Minibinder mutants against CsoR

The target was the copper-sensing transcriptional repressor CsoR.

Target sequence: MKELTTNETKVIINRLSRISGQVEAIKRMTENHRDCNDILTQISAAKSALDSTAKIILQNHINSCIEDIIKRNDETAIDDLNSTLTKLFK

Starting binder sequence: NPLIRSIRKDIAKMKQVVAIAARQDVELRASLAGFQAMPQGREVANAIATDKESIADRKFFKGFIQGFIKRFQRYLVRVEAEDARERARRGD

Structure prediction before any mutation:
Amino acid sequence: MKELTTNETKVIINRLSRISGQVEAIKRMTENHRDCNDILTQISAAKSALDSTAKIILQNHINSCIEDIIKRNDETAIDDLNSTLTKLFK
Amino acid sequence: NPLIRSIRKDIAKMKQVVAIAARQDVELRASLAGFQAMPQGREVANAIATDKESIADRKFFKGFIQGFIKRFQRYLVRVEAEDARERARRGD
């Protein structure tokens, strides 16, 4: 699988833009001394959104690695897959 | 055989990734239920929407990786058969 398409890039950027807004909201809640439970709720939601974004990015890369391994017997792609899995799902 | 070991290691990591996604789904559903029980407002509504999206993302991702585990297990069978034929040829 090659680099992200224009559409895939747009999806990821839109998700990151929303997450950036969530982080700014958390900053304002903290500055305004909002309850810690409310702040942690927003942090938890932002963390989940970042993890979702990472999973979307990795899905395309994993598919490419597995195609190279299975269809082409590309043994070097086994190390690439291992590295990808280790980065985020260890 | 080091190749066989490497393939089994990748399958094991993919199974760990599935288990992590399954655990995250449980945690996200508990988080969602907690937000749904809170006084509603813009911030809580955003958290609810984000948790619902994150749950859907995990379901898709888990199925996606499970499909790869099955494909990679079939690949492993093929590699194991080739190794056995080579060992027989060498007289091992």

All structures and binding outcomes were computed predictions, not measurements.

1. Threonine went in place of Phe61 in helix 2 of the starting binder, the initial parent sequence. The ring had rested against target Lys55, Gln59 and Phe89. Carrying this mutation, the binder was predicted to attach less firmly, and the parent sequence was kept. Thr61 made only a hydrogen bond to Gln59, and contacts elsewhere lapsed, including binder Gln24's bond to Lys55. A small polar group probably could not replace the ring's packing.

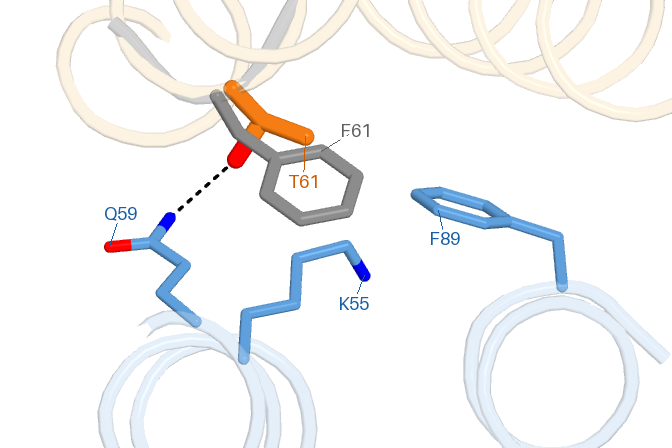
Threonine (orange) in place of binder Phe61 (gray), with target Lys55, Gln59 and Phe89 in blue. Throughout, dashed lines are the polar contacts of just the one model drawn; a bond that most other predictions lack is treated as absent in the text.

2. Tyrosine went in place of binder Arg71, a helix 2 residue that had grazed target Ile66 and Ile70. The modelled interaction lost strength against the parent sequence, and the mutation was dropped. The mutant could not be placed reliably on the target, so the cause remained unclear.

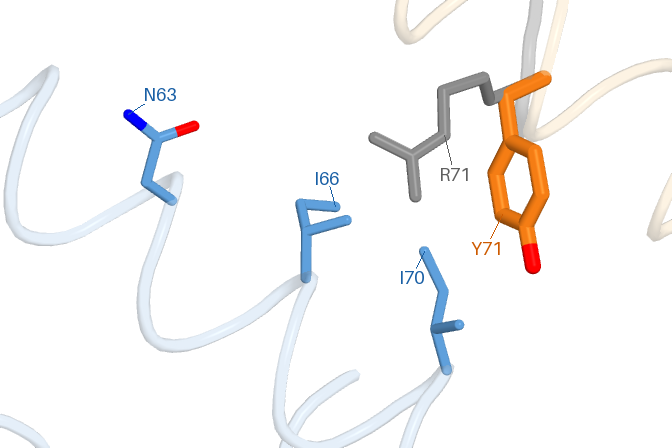
Tyrosine in place of binder Arg71, with target Asn63, Ile66 and Ile70.

3. Proline went in place of binder Phe61, the ring lying against target Lys55, Gln59 and Phe89. The complex was predicted to hold far less tightly than that of the parent sequence, which stayed. No dependable binding geometry emerged. Proline lacks the backbone amide hydrogen that a helix uses, so it may have distorted helix 2 as well as removing the ring.

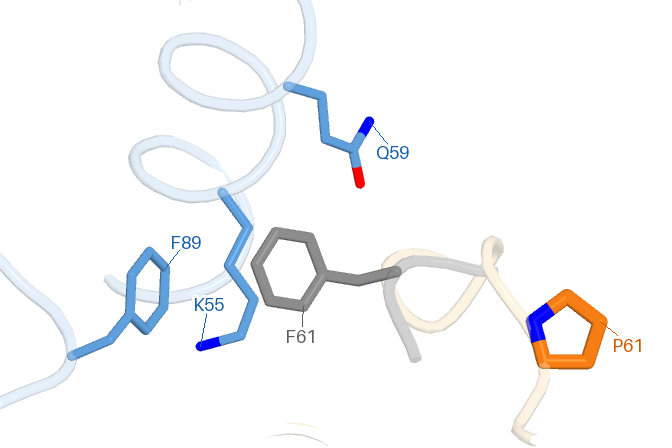
Proline in place of binder Phe61, overlaid on the parent's pose, with target Lys55, Gln59 and Phe89.

4. Arginine in place of binder Phe61 again changed the side chain facing target Lys55, Gln59 and Phe89. Its effect was to reduce predicted binding sharply, and it was not kept. The mutant's position was uncertain, but a positive charge would plausibly sit poorly beside Lys55 and the nonpolar Phe89.

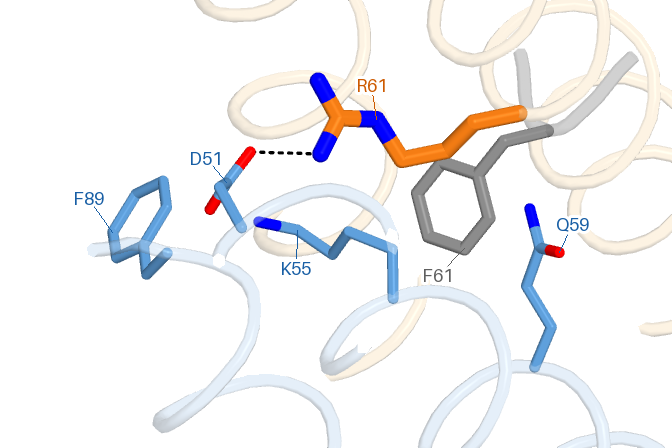
Arginine in place of binder Phe61, with target Asp51, Lys55, Gln59 and Phe89.

5. Isoleucine went in place of binder Met14, which had made slight contact with target Leu85 from helix 1. The computed verdict was detrimental, and methionine stayed. There was no trustworthy pose to explain the loss. Isoleucine branches close to the backbone and may have fitted less easily than the flexible methionine.

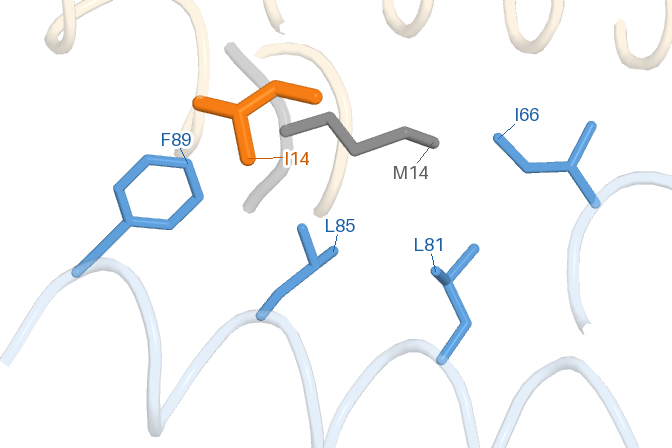
Isoleucine in place of binder Met14, with target Ile66, Leu81, Leu85 and Phe89.

6. Serine went in place of binder Leu3, which had leaned on target Glu75 from the start of helix 1. The mutant was expected to attach about as firmly as the parent sequence and was not carried forward. Ser3 hydrogen-bonded to Glu75, perhaps compensating for the lost packing. Elsewhere, binder Val17 and Phe61 reached target Leu88, while target Phe89 lost binder Phe61 and gained binder Gln16.

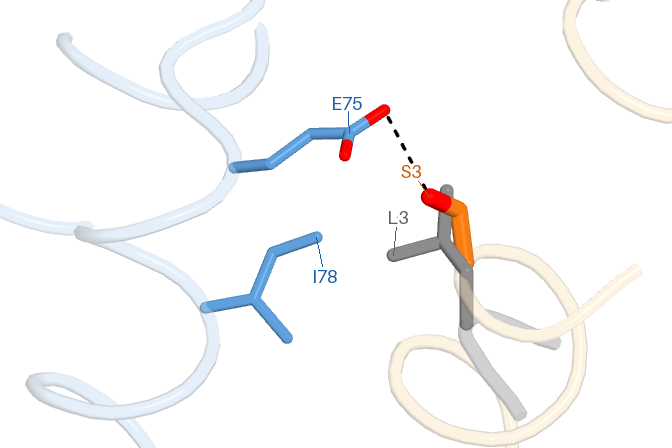
Serine in place of binder Leu3, with target Glu75 and Ile78.

7. Glutamate went in place of binder Phe72, whose ring had covered target Ile69 and Ile70 from helix 2. The predicted interaction lost a great deal of strength, so the parent sequence stood. Although the new contacts could not be assigned with confidence, the likely cost was setting a carboxylate against hydrophobic side chains that could not replace its bonds to water.

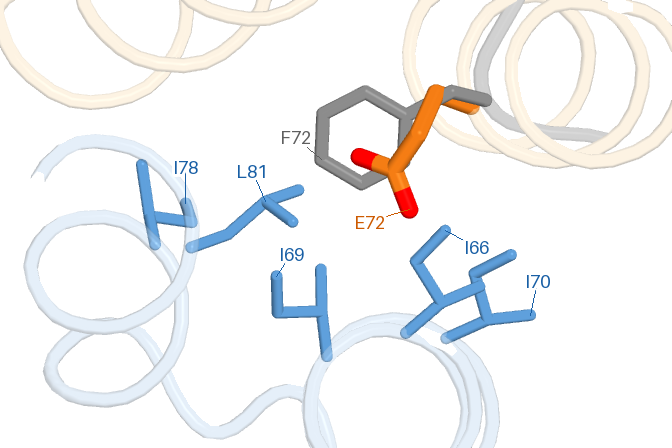
Glutamate in place of binder Phe72, overlaid on the parent's pose, with target Ile66, Ile69, Ile70, Ile78 and Leu81.

8. Phenylalanine went in place of binder Asp10, a helix 1 residue that had lain against target Ile78, Leu81 and Asn82. The complex was predicted to hold far more tightly, and this mutant became the parent sequence. Phe10 kept those contacts and added target Leu85. Binder Val17 also reached Leu85, binder Arg71 met target Ile70, and binder Arg58 bonded to the backbone of target Ser48, though binder Asp57 lost its hydrogen bond to target Ser52. The gain probably came from covering a largely hydrophobic patch with a ring instead of a charge.

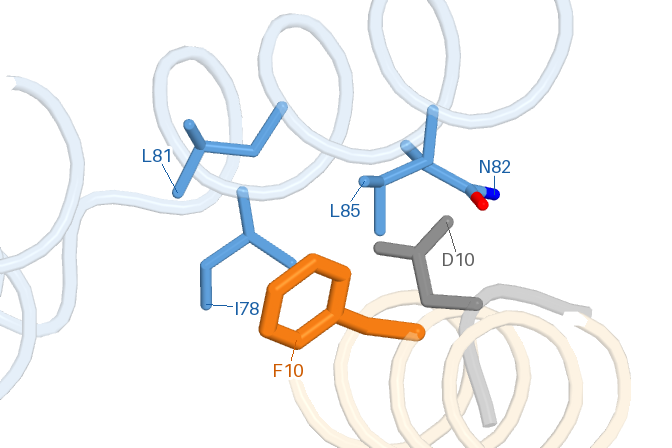
Phenylalanine in place of binder Asp10, with target Ile78, Leu81, Asn82 and Leu85.

9. Tyrosine went in place of binder Gln24, which had hydrogen-bonded to target Lys55 from helix 1. The mutation greatly reduced computed binding and was discarded. Tyr24 found no lasting partner on the target, and hydrogen bonds from helix 2 to target Ser48 and Ser52 rearranged. The bulky ring apparently could not present an acceptor to the lysine as the amide had.

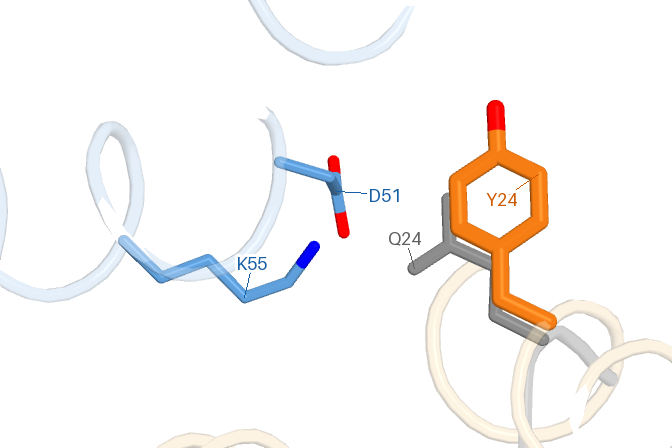
Tyrosine in place of binder Gln24, with target Asp51 and Lys55.

10. Proline went in place of binder Ser54, a helix 2 residue hydrogen-bonded to target Ser52. The predicted verdict was strongly detrimental, and serine stayed. The mutant gave no reliable pose. Proline removed the hydroxyl and probably also disturbed the helix where it ran along the target.

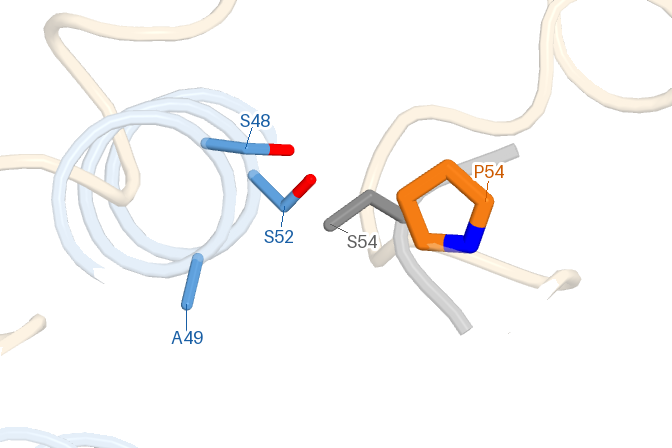
Proline in place of binder Ser54, overlaid on the parent's pose, with target Ser48, Ala49 and Ser52.

11. Alanine went in place of binder Leu3, which in this parent sequence touched target Asn73 and Glu75. With it, the binder was predicted to attach far less firmly, and leucine was retained. Ala3 only brushed Glu75. Binder Tyr75 picked up Asn73, but binder Lys13 and Arg58 lost contacts with target Asn82 and Ser48, respectively. Alanine offered neither leucine's bulk nor serine's hydrogen bond, which may explain the result, although serine had been tested in a different parent sequence.

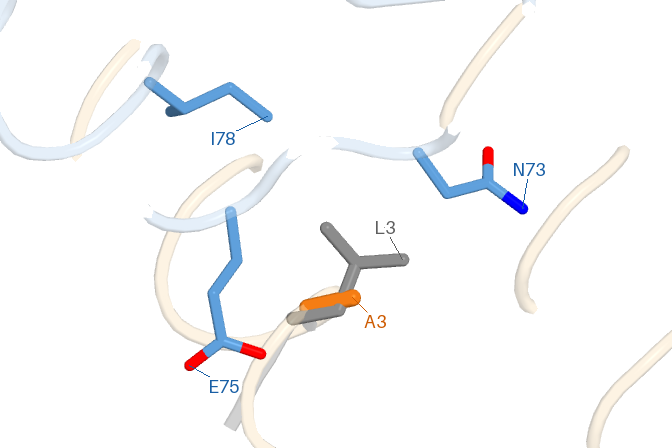
Alanine in place of binder Leu3, with target Asn73, Glu75 and Ile78.

12. Isoleucine went in place of binder Pro2, which had scarcely reached target Glu75 from the tip of helix 1. The modelled interaction kept about the strength of the parent sequence, which was left unchanged. Ile2 settled against Glu75, but nonpolar contact with a charged residue at the edge of the site presumably added little.

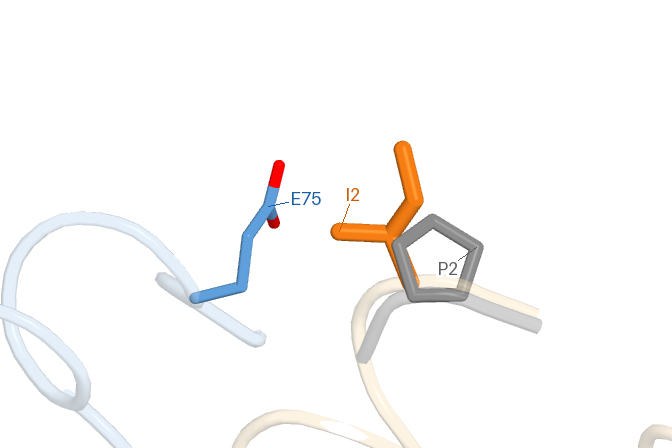
Isoleucine in place of binder Pro2, with target Glu75.

13. Phenylalanine went in place of binder Asp51, a helix 2 residue in marginal contact with target Ala45 and Ser48. The complex was computed to hold more tightly, and the mutant became the parent sequence, with Phe10 retained. Phe51 lay across target Ser44, Ala45 and Ser48, and binder Asp57 regained its hydrogen bond to target Ser52. These small target side chains probably left room for a ring to rest on the helix.

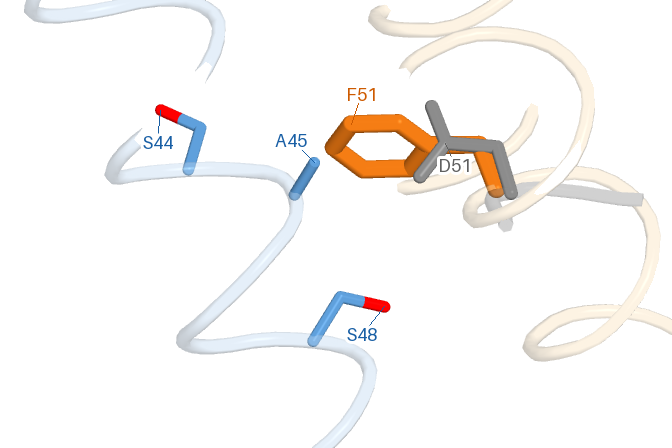
Phenylalanine in place of binder Asp51, with target Ser44, Ala45 and Ser48.

14. Valine went in place of binder Phe61, which now contacted target Lys55, Leu58, Gln59 and Phe89. The effect was to reduce predicted binding, so phenylalanine stayed. Val61 reached only Lys55. Binder Phe68 gained target Asn63, but binder Lys13, Val17 and Arg58 each lost some packing. Together with the threonine, proline and arginine mutants, this suggested that the site needed the ring's size as well as its nonpolar character.

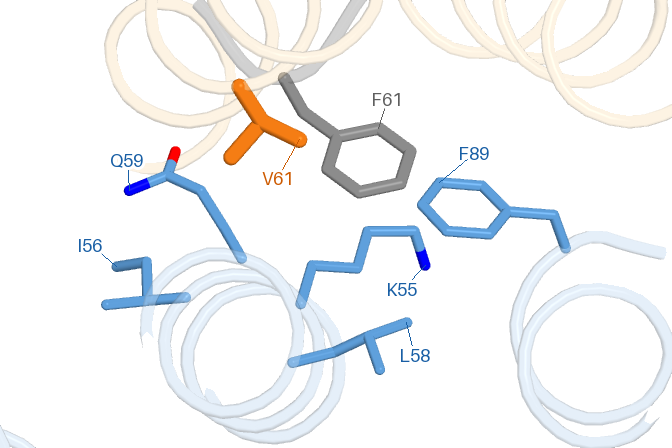
Valine in place of binder Phe61, with target Lys55, Ile56, Leu58, Gln59 and Phe89.

15. Asparagine went in place of binder Arg58 in helix 2. The arginine had formed a salt bridge with target Asp51 and a hydrogen bond with target Ser52, while lying against the positively charged target Lys55. The computed verdict was beneficial, and the mutation joined Phe10 and Phe51 in the parent sequence. Asn58 hydrogen-bonded to Lys55 and binder Ser54 bonded to the backbone of target Ser48, while binder Phe51 left target Ala45. Trading charge repulsion for a hydrogen bond seemingly outweighed the lost salt bridge.

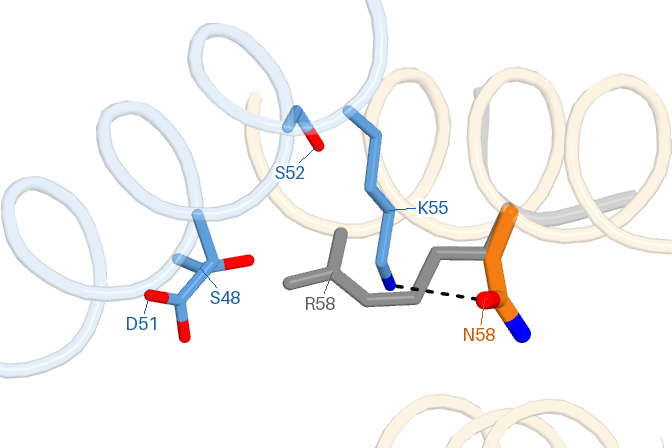
Asparagine in place of binder Arg58, with target Ser48, Asp51, Ser52 and Lys55.

16. Leucine went in place of binder Phe68, which had pressed on target Ile62 and Ile66 from helix 2. The mutant was predicted to attach with about equal firmness, and the parent sequence was kept. Leu68 touched both isoleucines, and a backbone hydrogen bond appeared between binder Phe61 and target Gln59. A sizeable aliphatic side chain seemed to serve as well as a ring here.

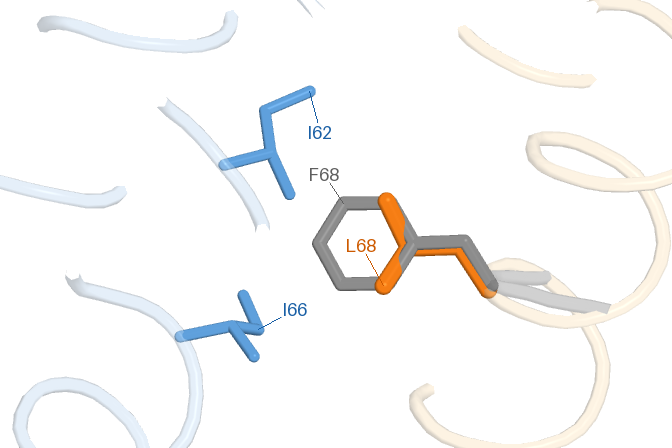
Leucine in place of binder Phe68, with target Ile62 and Ile66.

The best design carried phenylalanine in place of both Asp10 and Asp51, and asparagine in place of Arg58. It was predicted to bind far better than the starting binder, and its interface was modelled with confidence.

Final binder sequence: NPLIRSIRKFIAKMKQVVAIAARQDVELRASLAGFQAMPQGREVANAIATFKESIADNKFFKGFIQGFIKRFQRYLVRVEAEDARERARRGD

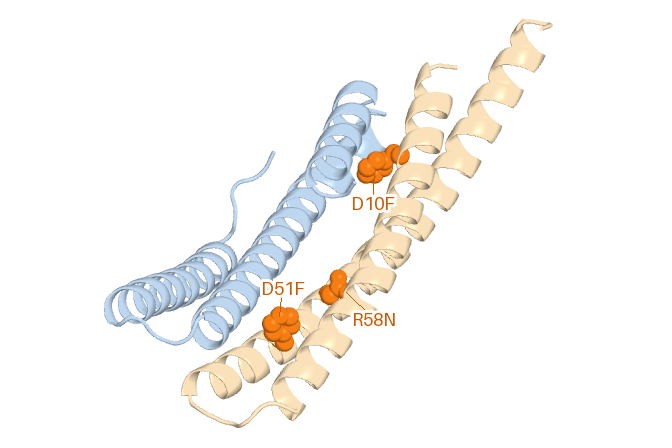
The final complex, with the target in pale blue, the binder in pale orange, and binder Phe10, Phe51 and Asn58 as orange spheres.

The predictions favored large nonpolar side chains along the target's helices: binder Phe10 on target Ile78, Leu81 and Leu85, binder Phe61 on target Lys55, Leu58, Gln59 and Phe89, and binder Phe72 on target Ile66, Ile70 and Ile78. A ring also suited binder position 51, over target Ser44 and Ser48, while position 68 accepted phenylalanine or leucine.

Near target Lys55, they favored neutral amides at binder positions 24 and 58. Binder Ser54 supplied hydrogen bonds to target Ser48 and Ser52, and position 3 appeared to need a side chain able to engage target Glu75. Binder Glu43, Glu53 and Asp57 paired with target arginines but were never varied. The predictions argued against charge on the hydrophobic patches, positive charge beside target Lys55, small residues at binder position 61, tyrosine at 24 or 71, isoleucine at 14, and proline within helix 2.